Researcher: The target is a Fis family transcriptional regulator from Oceanospirillales, possibly just one domain of it, and the binder is a nanobody.

Target sequence: MNKVTAKFDSRVCKALATATEKANAISGFSHFSHQADWSNFPNSLMVSCHFQDAAQSVDSLLLEEKMAKLLQANLLKQGIKFKDIRKNIKLVTQP

Starting nanobody: EVQLVESGGGLVQAGGSLRLSCAASGRTSGIDIMGWFRQAPGKERTFVARIEWSSGSTYYADSVKGRFTISRDNAKNTVYLQMNSLKPEDTAIYYCAARIFYDSVTWSVYWGQGTQVTVSS

Co-folded model of the target and the binder:
Amino acid sequence: MNKVTAKFDSRVCKALATATEKANAISGFSHFSHQADWSNFPNSLMVSCHFQDAAQSVDSLLLEEKMAKLLQANLLKQGIKFKDIRKNIKLVTQP
Amino acid sequence: EVQLVESGGGLVQAGGSLRLSCAASGRTSGIDIMGWFRQAPGKERTFVARIEWSSGSTYYADSVKGRFTISRDNAKNTVYLQMNSLKPEDTAIYYCAARIFYDSVTWSVYWGQGTQVTVSS
């Protein structure tokens, strides 16, 4: 990883660390992970939102929108902007 | 890759009934939950009802219990909301939502464009 891609990765990590502070209040939230093709950054960024036990709650249908808003705000603070952030996130539920 | 299309909205007098439908098309094999939300002018989108796709278990917001019934037709990938004893406070745009699993752990939520329900006194 060269210096430019390390800076991109560092900015994502910082955004996700800040987002985690708020996400920890969400029942079942575990952590964020991310991957990217740094030669196609930011469009290739994929953020995975990991949950241990959110699958059956009344709020599960709203959860994707909630995570999208939270991630969009914190990524933007790091200069990372998407037209439709829902294409750059996915939700993962562990049993 | 999944589209949800709501229908059945309209203008109805208080005490009347409407039946909403939401048809899912595209890659629908992983539907796990479908449900209805509503948004009144100037308000947040709020939960109305949901149905678990395999079990048929239903859940309702307190404000609609006894008046609204959610049901499904698995063969048509369609969810319905029967709304009886309608009140002016039921006036809102009604949105259909579906939770869809793409593998054992990864999922997304899809939303329809909404259908207007207006209940006049």

Where is the site?

Modeller: It spans a helical stretch of the target around Leu61 and Glu64, a strand from Ile89 to Val92, and adjoining loops. Numbering runs sequentially along each chain, not by an antibody scheme. None of these binders has been made or assayed, so every structure and outcome is computed.

Researcher: Say what S108K, in CDR3, does to the interaction.

Modeller: The predicted interaction holds about level. Ser108 only grazes the target's Glu64, whereas lysine forms a salt bridge with it and a hydrogen bond to the Arg86 backbone. These bring no clear gain, so the working design keeps serine.

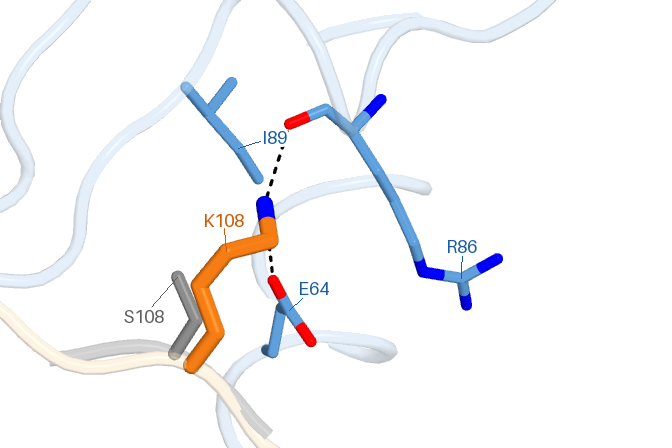
S108K near the target's Glu64, Arg86 and Ile89, with the old side chain gray, the new one orange and target residues blue. Each close-up shows one of several predicted models, with close polar atoms joined by dashes; only those that persist from model to model count as bonds in the text.

Researcher: If the CDR3 variant V109Q were made, would it lose grip?

Modeller: Yes, its predicted grip loosens sharply. Val109 rests against the target's Leu61 and Glu64, and its backbone hydrogen-bonds to Glu64. With glutamine, no reliable placement emerges. A longer, polar side chain probably suits this spot poorly.

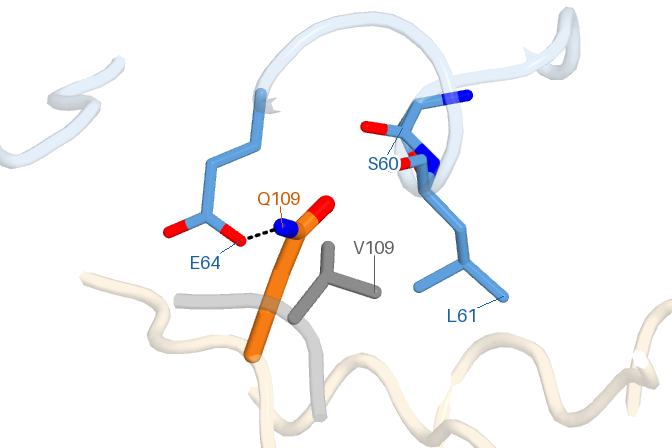
V109Q with the target's Ser60, Leu61 and Glu64.

Researcher: Would I33Y, in CDR1, hurt the binder's grip?

Modeller: Yes, predicted binding is far weaker. Ile33 makes a hydrophobic contact with the target's Leu61, while the tyrosine candidate has no trustworthy pose. The ring may be too bulky.

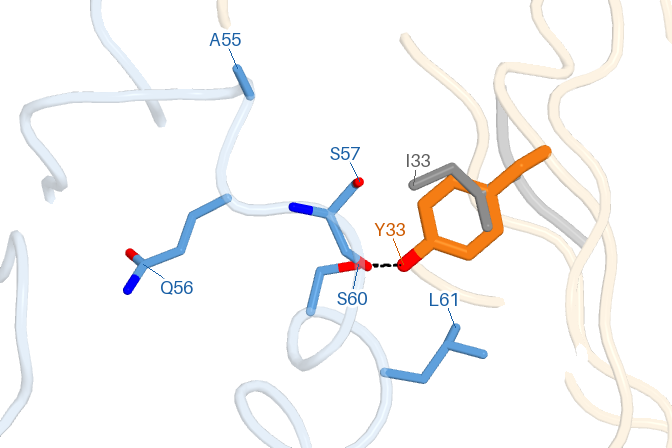
I33Y beside the target's Ser60 and Leu61.

Researcher: What does S108R do to the interaction?

Modeller: It tightens it greatly in the prediction. Where serine hardly reaches the target, arginine hydrogen-bonds to the backbones of Arg86 and Ile89. Lysine gave no such gain, so the broad guanidinium group, which can donate bonds in several directions, probably matters more than charge alone. Arg108 joins the working design.

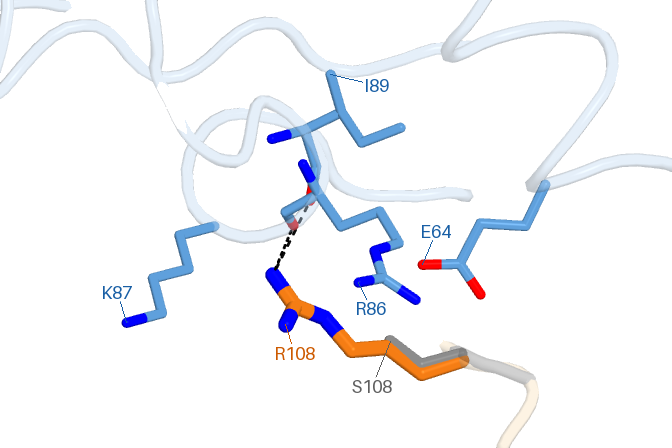
S108R among the target's Glu64, Arg86, Lys87 and Ile89.

Researcher: Would the CDR3 variant W107V lose grip?

Modeller: Yes, by a wide predicted margin. Trp107 lies against the target's Leu63 and Leu91, pairs backbone to backbone with Leu91, and hydrogen-bonds to Thr93. Valine keeps only the Leu91 contacts, and the binder's Val105 also stops packing against Thr93. The large indole seems needed to span helix and strand.

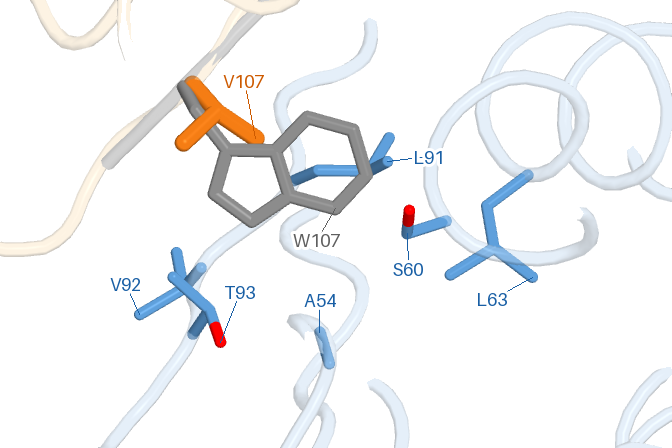
W107V with the target's Leu63, Leu91 and Thr93.

Researcher: Would R99Y, also in CDR3, hurt binding?

Modeller: Yes, it is predicted to weaken it severely. Arg99 donates a hydrogen bond to the backbone of the target's Ala55. The tyrosine candidate cannot be placed with confidence, perhaps because a rigid ring cannot copy arginine's flexible reach.

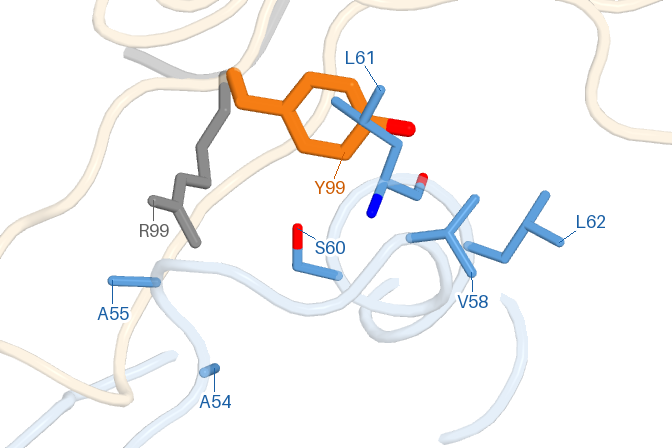
R99Y laid onto the earlier design's pose, near the target's Ala55, Ser60 and Leu61.

Researcher: Say what R108Q does to the interaction.

Modeller: The modelled interaction loosens greatly. Arginine's bonds to the target's Arg86 and Ile89 give way to an uncertain pose. Glutamine can donate hydrogen bonds too, but it is shorter and uncharged, and presumably cannot bridge the same backbone groups.

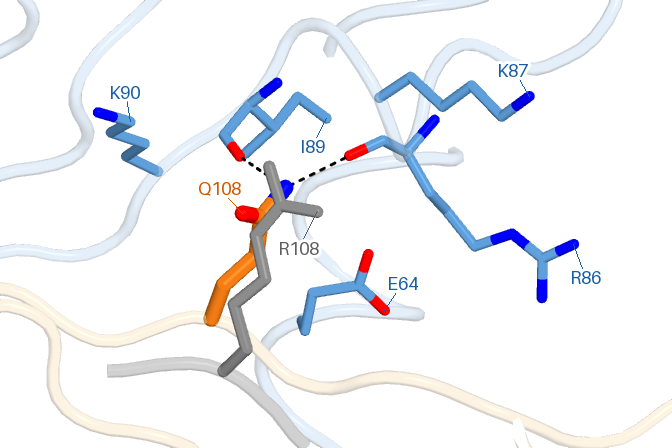
R108Q near the target's Glu64, Arg86 and Ile89.

Researcher: If V105E were made in CDR3, would the grip loosen?

Modeller: No, the expected grip is about the same. Val105 touches the target's Val92 and Thr93 and shares a backbone hydrogen bond with Thr93. Glutamate keeps that bond and leans on Pro95 instead, while the binder's Arg50 loses its bond to the target's Gln56 backbone. The main chain may matter most here. Valine stays.

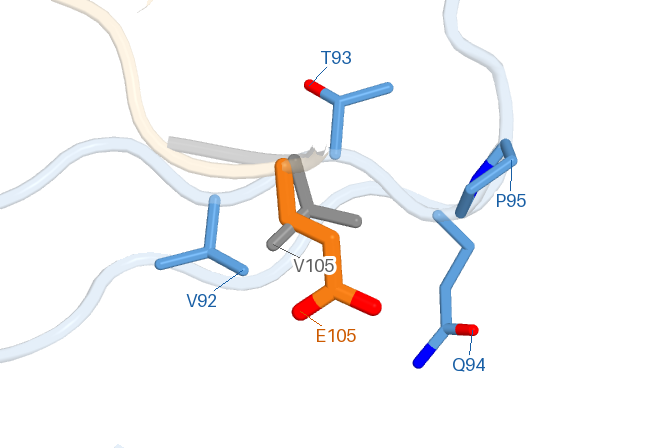
V105E along the target's Val92, Thr93, Gln94 and Pro95.

Researcher: Would E52M, in CDR2, hurt the grip?

Modeller: No, predicted binding holds steady. Glutamate and methionine both just brush the target's Gln56, suggesting a peripheral position. The binder's Tyr59 gains contact with the target's Val58, without clear benefit, and the swap is not kept.

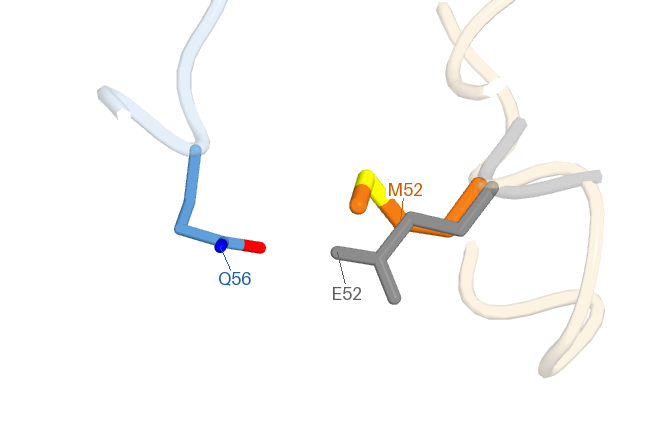
E52M beside the target's Gln56.

Researcher: What does G35R, in CDR1, do to the interaction?

Modeller: It loosens it drastically in the prediction. Gly35 sits at the edge of contact with the target's Leu61, and with arginine there is no dependable pose. Glycine probably leaves room that a long, charged side chain would crowd.

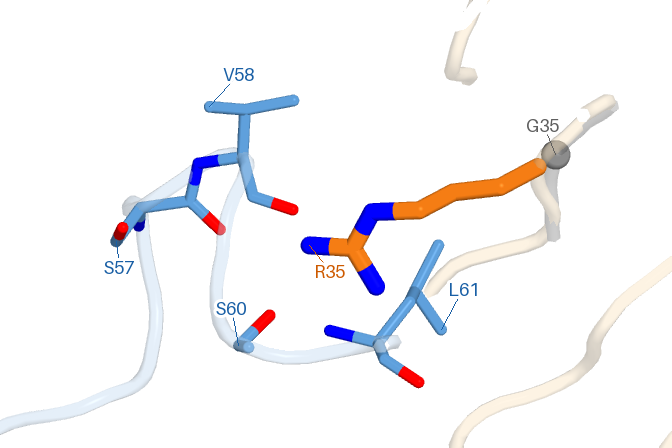
G35R laid onto the earlier design's pose, near the target's Val58, Ser60 and Leu61.

Researcher: Would an R99I variant lose grip?

Modeller: Yes, its computed grip is far looser. Isoleucine's side chain cannot make arginine's hydrogen bond to the target's Ala55, and the candidate finds no convincing placement.

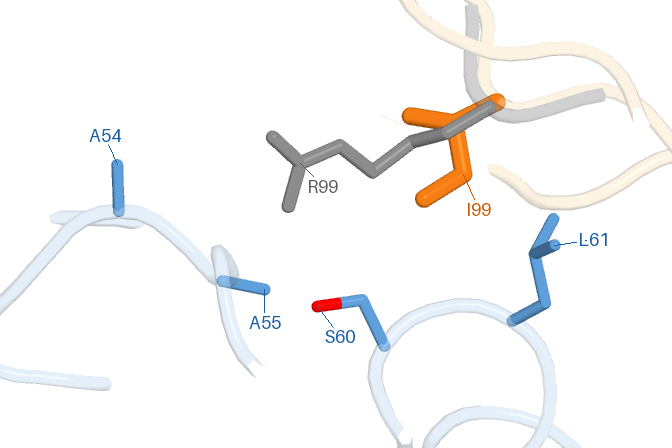
R99I with the target's Ala54, Ala55, Ser60 and Leu61.

Researcher: Would I33W hurt binding?

Modeller: Yes, predicted binding drops steeply. Isoleucine's contact with the target's Leu61 again gives way to an unreliable pose. Since tyrosine fares similarly, space here appears too limited for large rings.

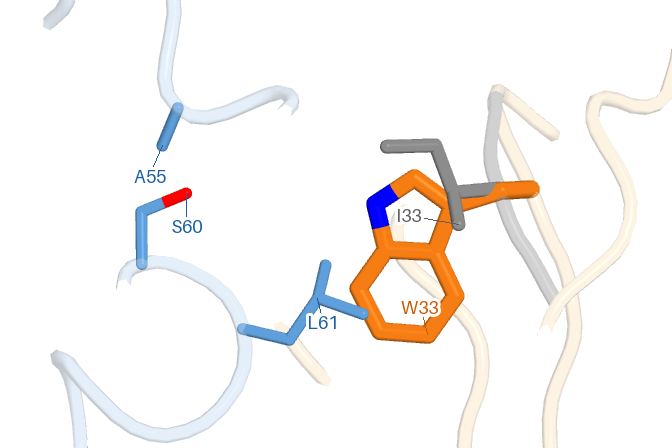
I33W near the target's Ala55, Ser60 and Leu61.

Researcher: Say what R99L does to the interaction.

Modeller: It is predicted to loosen it, though less than tyrosine or isoleucine do. Leucine gives up the bond to the target's Ala55 and rests on Ser60, while the binder's Trp107 gains contact with the target's Ala54. Leucine may fit more easily than those two, but its packing apparently cannot replace arginine's polar contact.

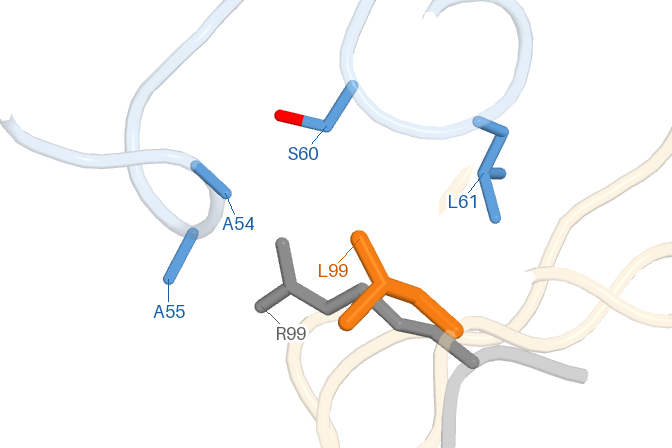
R99L with the target's Ala54, Ala55, Ser60 and Leu61.

Researcher: If V105K were made, would it lose grip?

Modeller: No, the modelled grip is roughly unchanged. Lysine retains valine's contact with the target's Val92 and the backbone bond to Thr93, though packing on Thr93 goes, as does the bond from the binder's Arg108 to the target's Arg86. Tolerance of either charge supports a mainly backbone role. The working design keeps valine.

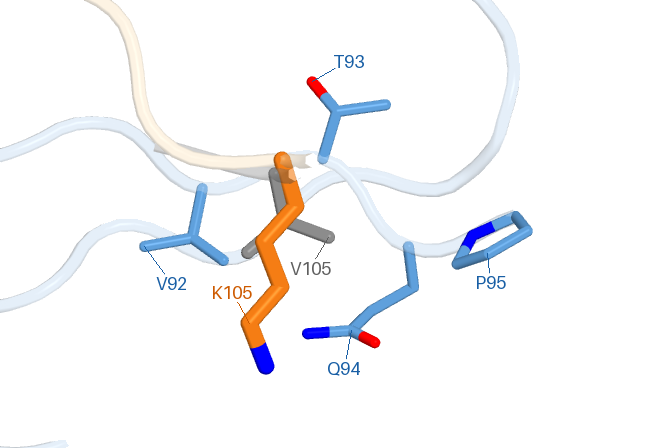
V105K along the target's Val92, Thr93, Gln94 and Pro95.

Researcher: Would I31R, in CDR1, hurt the grip?

Modeller: No, it is predicted to improve it greatly. Ile31 has no steady contact with the target, but arginine reaches the backbone of Thr93 and hydrogen-bonds to it. The binder's Val105 also gains contact with the target's Gln94. Arginine plausibly secures this end of the interface from a second loop, and it enters the working design.

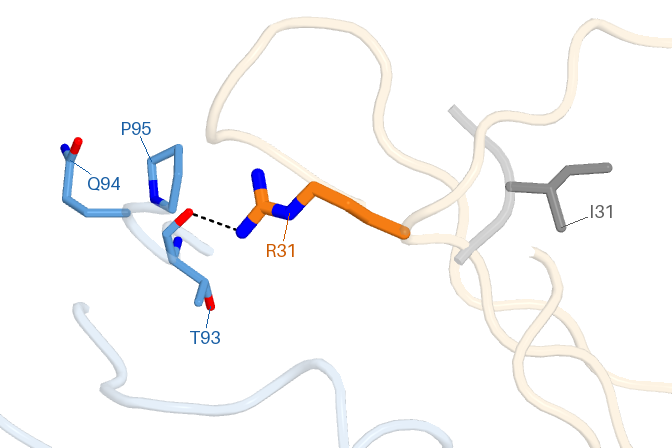
I31R, with the old binder laid onto the new pose, near the target's Thr93, Gln94 and Pro95.

Researcher: What does V109P do to the interaction?

Modeller: It loosens it greatly in the prediction. Proline still touches the target's Leu61 and Glu64, but it has no backbone NH, and the bond to Glu64 disappears. Elsewhere, the binder's Arg31, Val105 and Trp107 lose contacts with the target's Thr93, Gln94 and Phe51, respectively. Its Arg99 and Trp107 gain contacts with the target's Ser60, and Trp111 with Leu61, which evidently do not compensate.

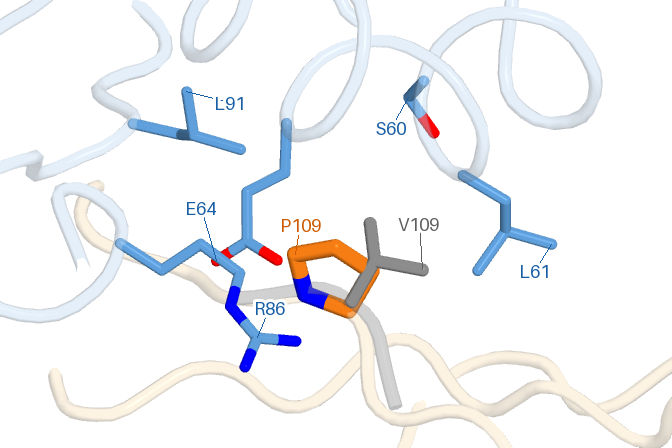
V109P with the target's Ser60, Leu61 and Glu64.

Researcher: Would a V109M variant lose grip?

Modeller: Yes, its predicted grip is far looser. Methionine keeps valine's contacts with the target's Leu61 and Glu64, including the backbone bond, and the binder's Arg108 no longer sits close to the like charge of the target's Arg86. The contacts do not explain the loss. Taken with glutamine and proline, it suggests a need for valine's compact, branched shape as well as the backbone bond.

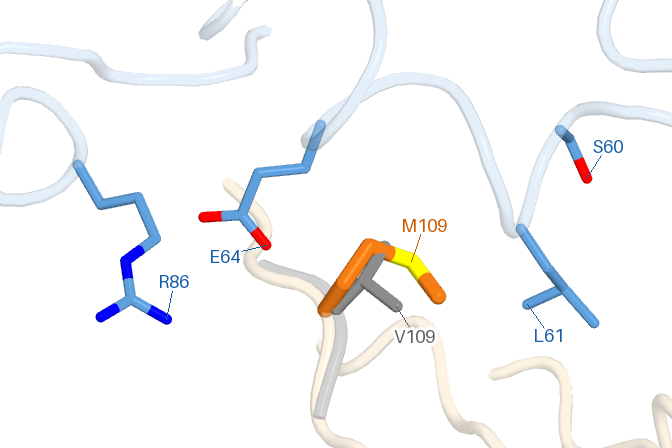
V109M with the target's Ser60, Leu61, Glu64 and Arg86.

Researcher: Which design comes out best overall?

Modeller: The one carrying S108R and I31R. It is predicted to bind far better than the start, with a confidently modelled interface.

Final nanobody: EVQLVESGGGLVQAGGSLRLSCAASGRTSGRDIMGWFRQAPGKERTFVARIEWSSGSTYYADSVKGRFTISRDNAKNTVYLQMNSLKPEDTAIYYCAARIFYDSVTWRVYWGQGTQVTVSS

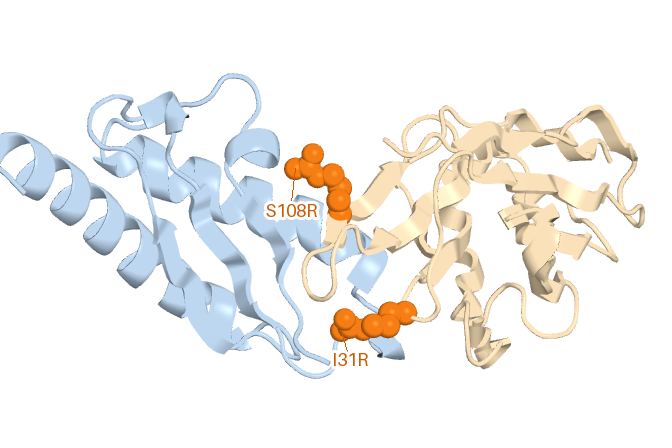
The final complex, with the target pale blue, the binder pale orange and the side chains that differ from the start as orange spheres.

Researcher: So what does this target want from a binder?

Modeller: The predictions favor hydrophobic cover for the target's Leu61 and Leu62, supplied by the binder's Ile33, Phe37, Val109 and Trp111, together with CDR3 backbone bonds to the target's Glu64, Leu91 and Thr93. Binder position 107 suits a large tryptophan, lying against the target's Phe51, Leu63 and Leu91.

They also favor arginines that can reach the target's backbone. The binder's Arg31 bonds to Thr93, and Arg108 bonds to Arg86 while, in the final model, forming a salt bridge with Glu64. Arginine also beats every replacement tried at binder position 99, although it shows no steady contact in that model.

Binder positions 52 and 105 tolerate the swaps tried. The predictions argue against large rings at 33, a bulky charge at 35, shrinking 107, lysine or glutamine in place of Arg108, and longer side chains or proline at 109.